# A nanobody against a DUF1905 domain-containing protein

The surface this nanobody covers on its target, a DUF1905 domain-containing protein, combines strands and loops. The strands offer hydrophobic and polar side chains, one loop is rich in glycine, and another carries a lysine beside an aspartate.

Target sequence: MAQKIIAKIRTKLQIGTGKGAWTYIVWDGVADAFGTRQPVKVRGKIDGQLFENSFLPVKDGTHLLGVNAKTRKAIKKEAGDEVSVEIYERI

Starting nanobody: QLQLVESGGGLVQAGGSMRLSCAASGFSSIVRMGWHRQAPGKQRELVAKILGDSIYYDDSVKGRFTISRDNTKNTVYLQMNSLKVEDTAVYYCAAAEISWDFVGTYWGQGTQVTVSS

Co-folded model of the target and the binder:
């Protein structure tokens, strides 16, 4: 069965500030794609690397998606680098 | 242990300038910093914020206020120029931190800005 792509996102990896800073992406399309402003767990690819994680809401209607160290190592990218994200399904 | 420490408020003449600072300590991963204000009898409103590498300003302050941050110190600044009596308010620093399965919002104590005619 062909994999349906719900969204394609090209965006820059960003990093929080502080001792335990997280790497993440910002996307404002969750409400349009999934009909909710709540957390949305998804399956997809970042630069071809499979991932599962949750878009976490911020008060302004955008969501943040964490990109863990294992994934960053696999795609050889860090904060400041651009990534291509494909979202396949909500889980 | 988590702290947002605001400074720089006070009394200023209309047309003047003032700079607010807010230093954050104890946070592990701040993703958003910004300023809100609350005038007497009004709801607290967003003035300016930085979320990731994006900056937002309320229309009432565009061209007059500039938000900036120093990531090495986890400090956000609000440069306020061409101040008006209508800018009189308590200004609050806010920070959002990503942790586990949520993003939490934290507030400072507020600093009074009074603009006299």
């Amino acid at each position: 069965m062909a994999q349906k792509i719900i969204a394609k996102i090209r965006t820059k990896l960003q990093i929080g500030t502080g001792k335990g800073a997280w790497t993440y992406i910002v996307w404002d399309g969750v409400a349009d794609a999934f009909g909710t402003r709540q957390p949305v767990k998804v399956r997809g690819k970042i630069d071809g690397q499979l991932f599962e994680n949750s878009f976490l809401p911020v008060k302004d209607g955008t969501h943040l998606l964490g990109v863990n160290a294992k994934t960053r190592k696999a795609i050889k990218k860090e904060a400041g680098d651009e990534v291509s994200v494909e979202i396949y399904e909500r889980i | 242990q988590l702290q947002l420490v605001e400074s720089g408020g006070g009394l200023v003449q209309a047309g003047g300038s003032m700079r607010l600072s807010c230093a954050a300590s104890g946070f592990s991963s701040i993703v958003r910093m910004g300023w809100h204000r609350q005038a007497p009898g009004k709801q607290r409103e967003l003035v300016a914020k930085i979320l990731g590498d994006s900056i937002y300003y309320d229309d009432s302050v565009k061209g007059r206020f500039t938000i900036s941050r120093d990531n090495t110190k986890n400090t956000v600044y609000l440069q306020m120029n061409s101040l008006k009596v209508e800018d009189t308010a308590v200004y609050y620093c806010a920070a959002a931190e990503i942790s586990w399965d949520f993003v939490g919002t934290y507030w400072g104590q507020g600093t009074q800005v009074t603009v006299s005619s």

All structures and effects on binding described here come from prediction, not from experiment. Numbering is sequential along each chain and follows no antibody scheme.

At the start, the binder's CDR1 lies along target loop residues T17 to W22, CDR2 reaches target K12, Q14 and D60, and CDR3 meets target W22, L56, K59 and L64. Each trial mutates the baseline, the best design so far, and is compared with it.

## Trial 1: F27G

Problem: Does F27G in CDR1 compromise recognition of the target?

Solution: Yes, predicted recognition is compromised. F27 only grazes target G18 and K19, yet with glycine the binder cannot be placed reliably. The ring may support the shape of CDR1, which glycine would leave more flexible.

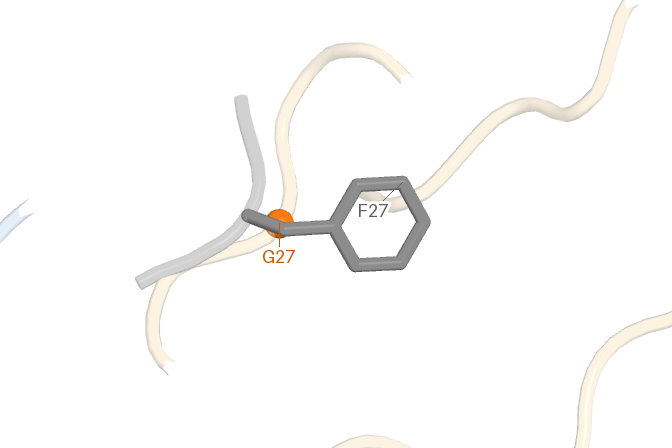
F27G, with no target residue near enough to draw; close-ups show old side chains in gray, new ones in orange and target residues in blue. These views use one predicted model apiece and draw its polar contacts as dashes; the text counts only contacts that most of the models share.

## Trial 2: S29I/V103W

Problem: Identify the impact of S29I/V103W on binding strength.

Solution: Predicted binding strength decreases sharply. In CDR1, S29 rests against target A21 and W22 and hydrogen-bonds to the latter's backbone; in CDR3, V103 meets target L56. The variant has no dependable placement. Isoleucine lacks serine's hydroxyl and tryptophan adds bulk, so either could be responsible.

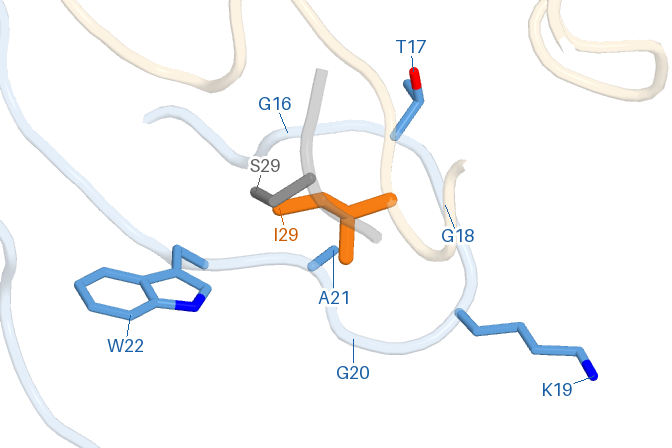
S29I, overlaid on the baseline pose, with target G16 to W22.

## Trial 3: W100P/F102T

Problem: In the model, does W100P/F102T tighten or loosen the complex?

Solution: It loosens the modelled complex. Both CDR3 aromatics brush target L56, and W100 also skims target W22. Without them the binder's position is uncertain. Lost aromatic surface or proline's backbone constraint may be the cause.

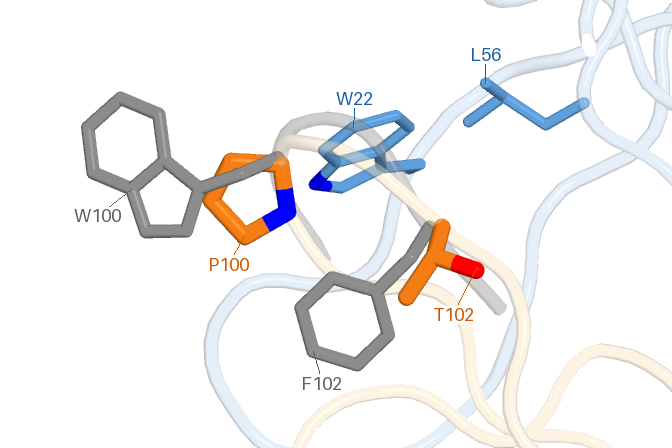
W100P/F102T with target W22 and L56.

## Trial 4: K49S

Problem: Does K49S in CDR2 improve complementarity at the interface?

Solution: No, predicted binding worsens greatly. K49 forms a salt bridge with target D60, and the serine variant finds no convincing fit. Serine is short and neutral, so the missing charge pair is the likely explanation.

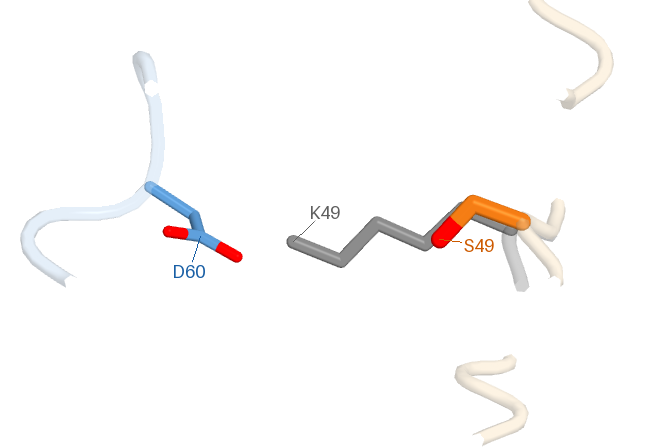
K49S, overlaid on the baseline pose, with target D60.

## Trial 5: F27Y

Problem: Does F27Y in CDR1 compromise recognition of the target?

Solution: Yes, predicted recognition suffers severely. Tyrosine adds just a hydroxyl, yet no trustworthy complex emerges. F27's faint contacts with target G18 and K19 do not explain this; perhaps the ring's surroundings cannot accommodate a polar tip.

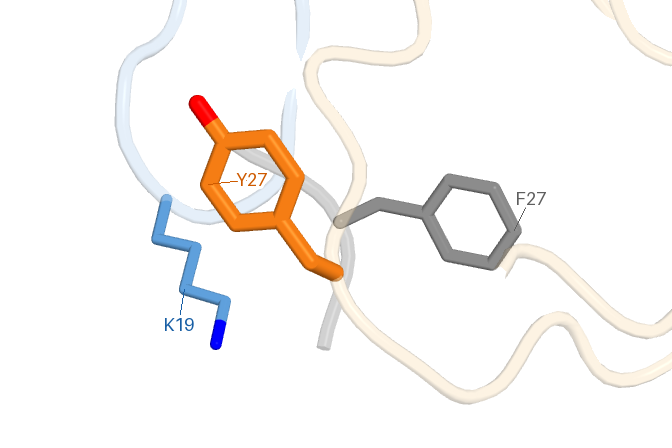
F27Y with target K19.

## Trial 6: I30A/F102S

Problem: Identify the impact of I30A/F102S on binding strength.

Solution: Computed binding strength decreases. I30 in CDR1 hydrogen-bonds to target T17, backbone to backbone, while F102 in CDR3 lightly meets target L56. The variant's placement is unresolved. Alanine could make the same backbone bond, so lost hydrophobic support in either loop is a plausible cause.

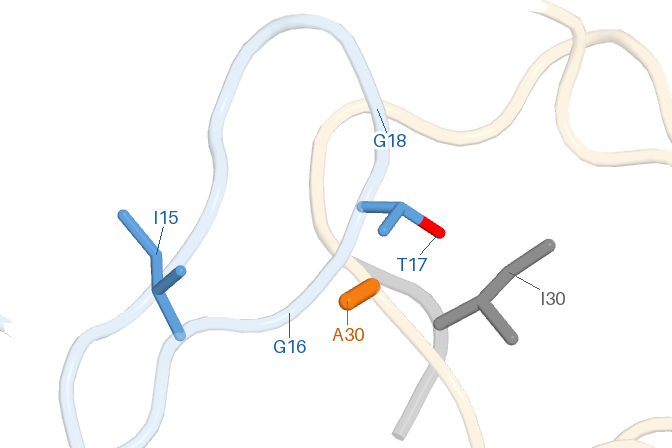
I30A, overlaid on the baseline pose, with target I15 to G18.

## Trial 7: D101N

Problem: In the model, does D101N in CDR3 tighten or loosen the complex?

Solution: It tightens the modelled complex. Aspartate and asparagine both make only glancing contact with target L56, so contacts do not explain the gain. Removing a negative charge near a hydrophobic surface may help. D101N joins the baseline.

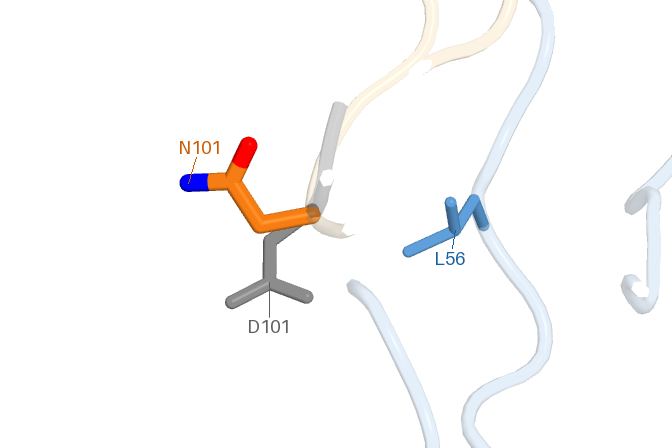
D101N with target L56.

## Trial 8: D53F

Problem: Does D53F in CDR2 improve complementarity at the interface?

Solution: No, predicted binding becomes much worse. D53 forms a salt bridge with target K12 and lies against target Q14, making backbone and side-chain hydrogen bonds. Phenylalanine's ring can replace neither the charge nor the side-chain bonding, which probably explains why the variant has no clear docking position.

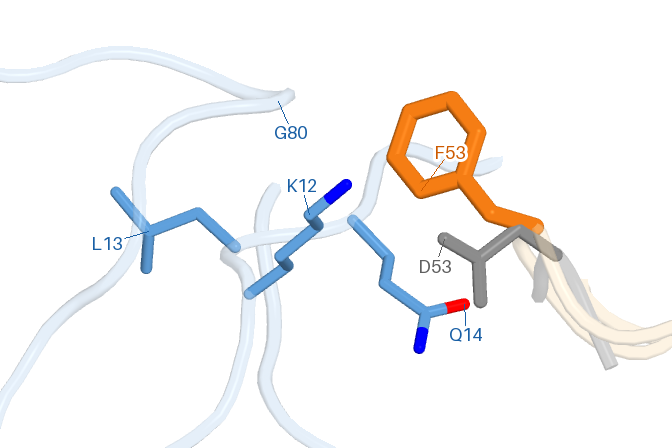
D53F with target K12, L13, Q14 and G80.

## Trial 9: D53G

Problem: Does D53G compromise recognition of the target?

Solution: Yes, predicted recognition is badly compromised. Glycine removes the side chain that engages target K12 and Q14, and the pose is again uncertain. Since both a large and a tiny replacement fare poorly, the missing carboxylate is a better explanation than crowding alone.

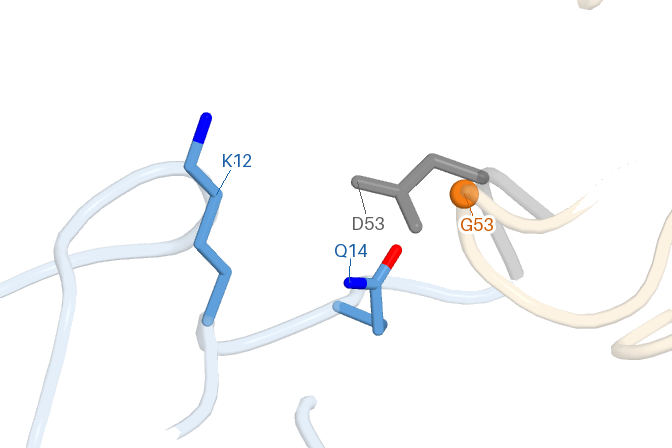
D53G with target K12 and Q14.

## Trial 10: R32V

Problem: Identify the impact of R32V in CDR1 on binding strength.

Solution: Predicted binding strength increases. R32 only skirts target V58 and D60, forming no salt bridge. Valine keeps the light touch on target V58, and binder V103 gains packing against target L56 relative to the baseline. A compact, neutral side chain may let CDR3 settle more closely. R32V is carried forward with D101N.

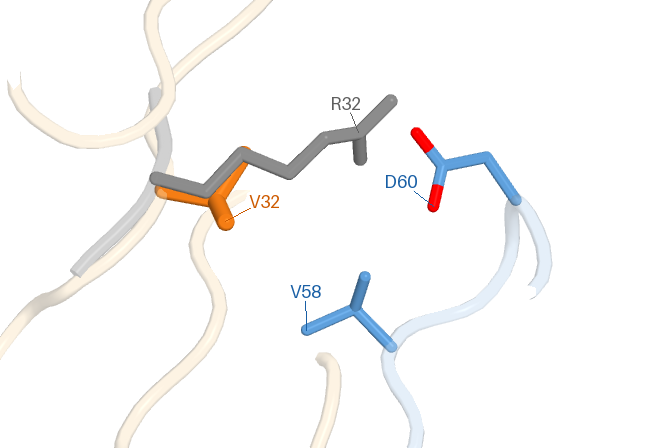
R32V with target V58 and D60.

## Trial 11: V103I/T105Q

Problem: In the model, does V103I/T105Q in CDR3 tighten or loosen the complex?

Solution: It tightens the modelled complex. V103 sits against target L56 and V58; isoleucine keeps these contacts and reaches target L64, which binder I98 gives up. Position 105 has only marginal contact with target K59, both in this baseline and afterward. Fuller hydrophobic packing may explain the gain, but neither mutation is tested alone. Both enter the baseline.

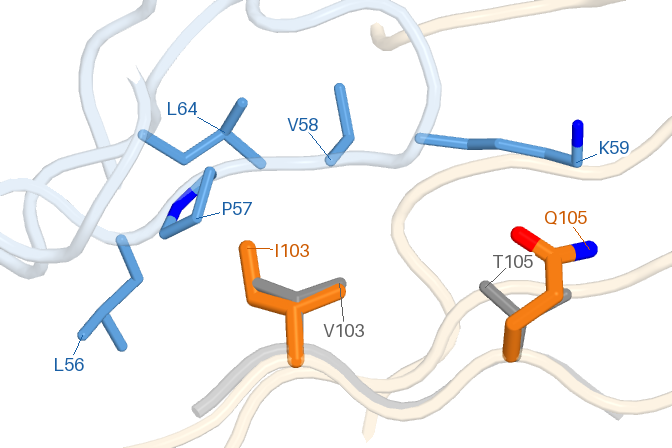
V103I/T105Q with target L56 to K59 and L64.

## Trial 12: I30L

Problem: Does I30L in CDR1 improve complementarity at the interface?

Solution: No, predicted binding worsens markedly. The backbone bond to target T17 disappears, and L30 instead lies loosely near target P39, L56 and P57. Binder D53 also loses a hydrogen bond to target Q14. Leucine matches isoleucine in size, so branching next to the backbone may help hold CDR1 in place.

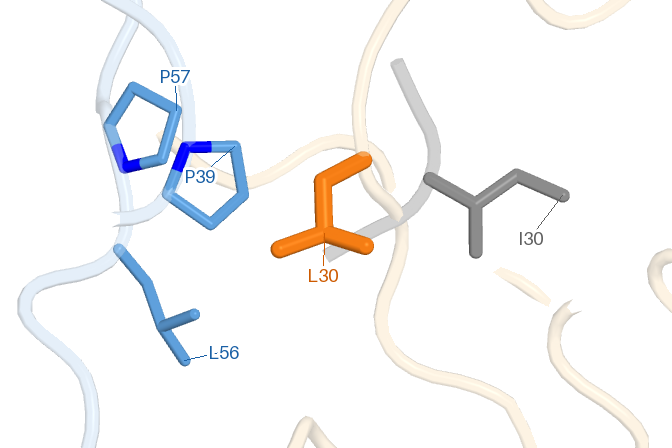
I30L, with the baseline overlaid on the variant, near target P39, L56 and P57.

## Trial 13: S29N/I98F

Problem: Does S29N/I98F compromise recognition of the target?

Solution: Yes, predicted recognition declines. N29 preserves serine's contacts with target A21 and W22, including the hydrogen bond. In CDR3, F98 keeps target L56 but trades target W22 for Y24, L64, L65 and G66. Wider contact need not mean a better fit, although either mutation could carry the cost.

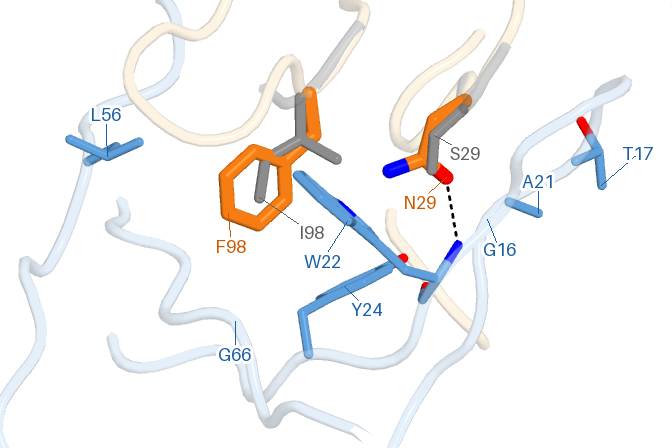
S29N/I98F with target residues including A21, W22, Y24, L56 and G66.

## Trial 14: S29V/D53N

Problem: Identify the impact of S29V/D53N on binding strength.

Solution: Computed binding strength falls steeply, and the model cannot settle on a pose. Valine lacks the hydroxyl that bonds to the backbone of target W22, and asparagine lacks the charge that pairs with target K12. Either loss, or both, may matter.

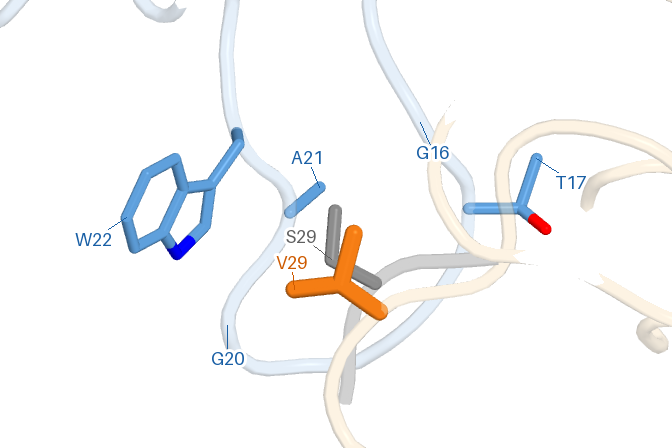
S29V, overlaid on the baseline pose, with target G16, T17 and G20 to W22.

## Trial 15: S29N/W100E

Problem: In the model, does S29N/W100E tighten or loosen the complex?

Solution: It loosens the modelled complex greatly. N29 retains serine's contacts and adds target G20, but binder S28 loses its backbone bond to target A21. W100 leans on target W22 in this baseline, whereas glutamate scarcely reaches target W22 and L56. Binder Q105 gains contact with target K59 without rescuing the design. A disturbed CDR1 or a charge replacing an aromatic ring could be responsible.

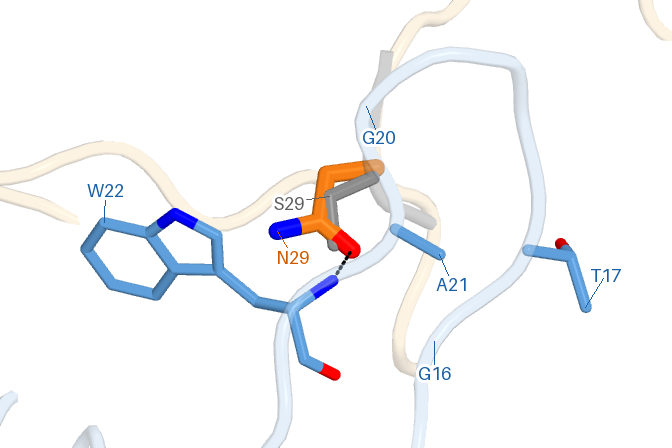
S29N with target G16, T17 and G20 to W22.

## Trial 16: S29Y

Problem: Does S29Y improve complementarity at the interface?

Solution: No, predicted binding is far weaker. The binder adopts another pose, with Y29 against target K59 and serine's contacts to target A21 and W22 gone. The space beside that target loop is probably too tight for a ring.

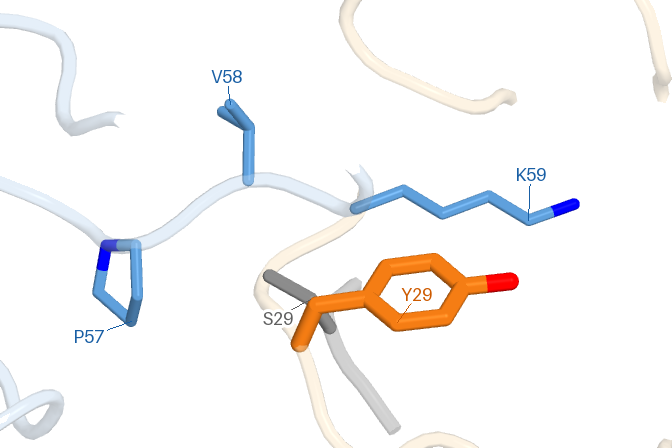
S29Y, with the baseline overlaid on the variant, near target P57, V58 and K59.

## Trial 17: S29W

Problem: Does S29W compromise recognition of the target?

Solution: Yes, predicted recognition drops sharply. The pose changes again, taking position 29 from target A21 and W22 to target V58 and K59. This agreement with tyrosine supports the idea of a size limit.

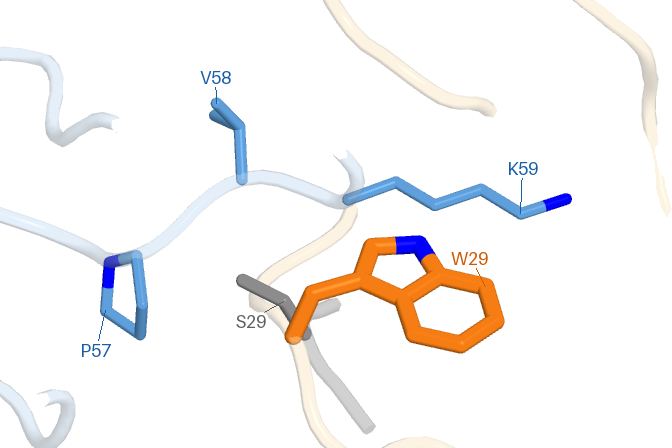
S29W, with the baseline overlaid on the variant, near target P57, V58 and K59.

## Trial 18: F27Y

Problem: Identify the impact of F27Y on the binding strength of the current baseline.

Solution: Predicted binding strength decreases greatly, as in trial 5. F27 still sits at the fringe of target G18 and K19, and the tyrosine variant again lacks a reliable pose. The mutations accepted since then do not make the hydroxyl tolerable.

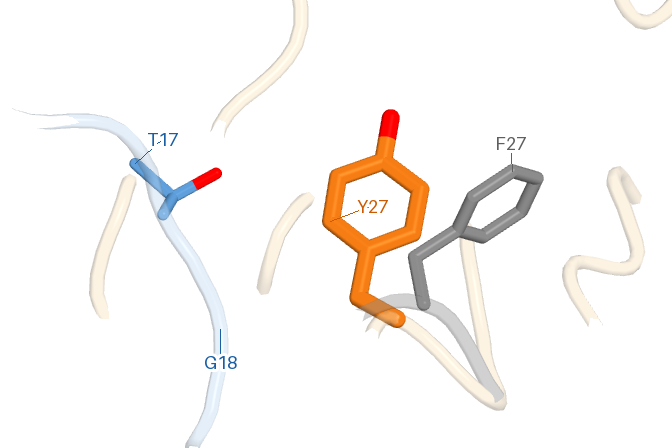
F27Y, overlaid on the baseline pose, with target T17 and G18.

## Trial 19: F27V/L51F

Problem: In the model, does F27V/L51F tighten or loosen the complex?

Solution: It loosens the modelled complex severely, leaving the binder's placement in doubt. L51 in CDR2 nestles against target V26 and L64, where phenylalanine may be too bulky. Valine also removes the CDR1 ring near target G18 and K19. The two effects cannot be separated.

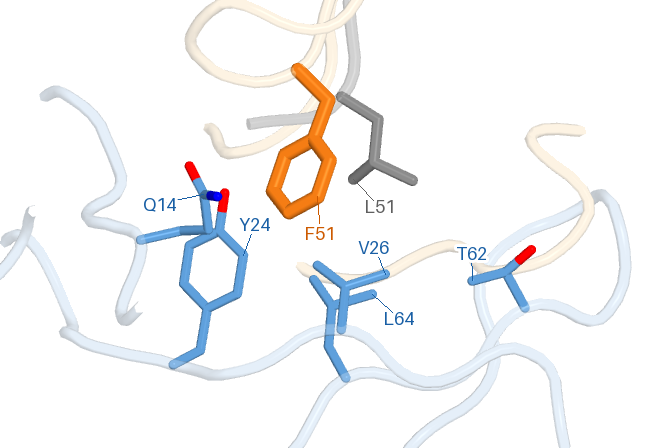
L51F, overlaid on the baseline pose, with target Q14, Y24, V26, T62 and L64.

## The final design and what this target wants

The best design carries R32V/D101N/V103I/T105Q. It is predicted to bind far better than the start, and its interface is modelled with confidence.

Final nanobody: QLQLVESGGGLVQAGGSMRLSCAASGFSSIVVMGWHRQAPGKQRELVAKILGDSIYYDDSVKGRFTISRDNTKNTVYLQMNSLKVEDTAVYYCAAAEISWNFIGQYWGQGTQVTVSS

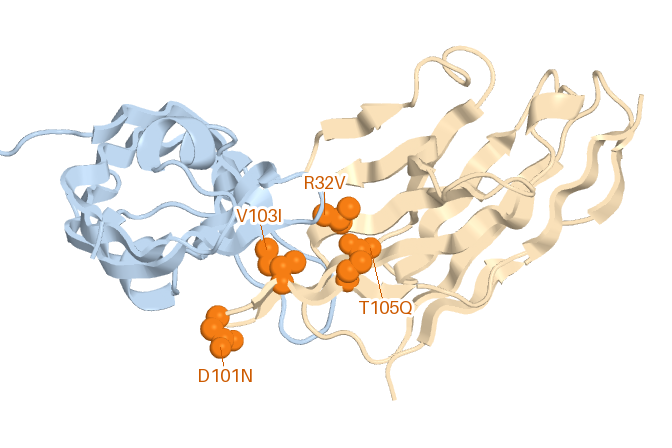
The whole final complex, with the target pale blue, the binder pale orange and side chains that differ from the start as orange spheres.

Along the glycine-rich loop, the predictions favor a close backbone fit. Binder S28 bonds to target G20 and A21, and binder I30 to target T17, which framework residues N71 and N74 also contact. Binder position 29 suits a small hydrogen-bonding side chain such as serine. Binder F27 and I30 are best retained, perhaps because they shape CDR1.

At the charged sites, the predictions favor opposite charges: binder K49 for target D60, and binder D53 for target K12, with hydrogen bonds to target Q14.

Across the hydrophobic surface, they favor aliphatic side chains: binder V31 on target Y24 and L64, binder L51 on target V26 and L64, binder I98 on target W22 and L56, and binder I103 on target L56, V58 and L64. The binder's tryptophans complete the cover, W100 against target W22 and framework W107 against target K59. At the margins, binder positions 32 and 101 do better with neutral valine and asparagine than with their original charges.

The predictions argue against aromatic rings at binder position 29, against removing either CDR2 salt bridge, and against assuming that small changes such as F27Y or I30L are harmless.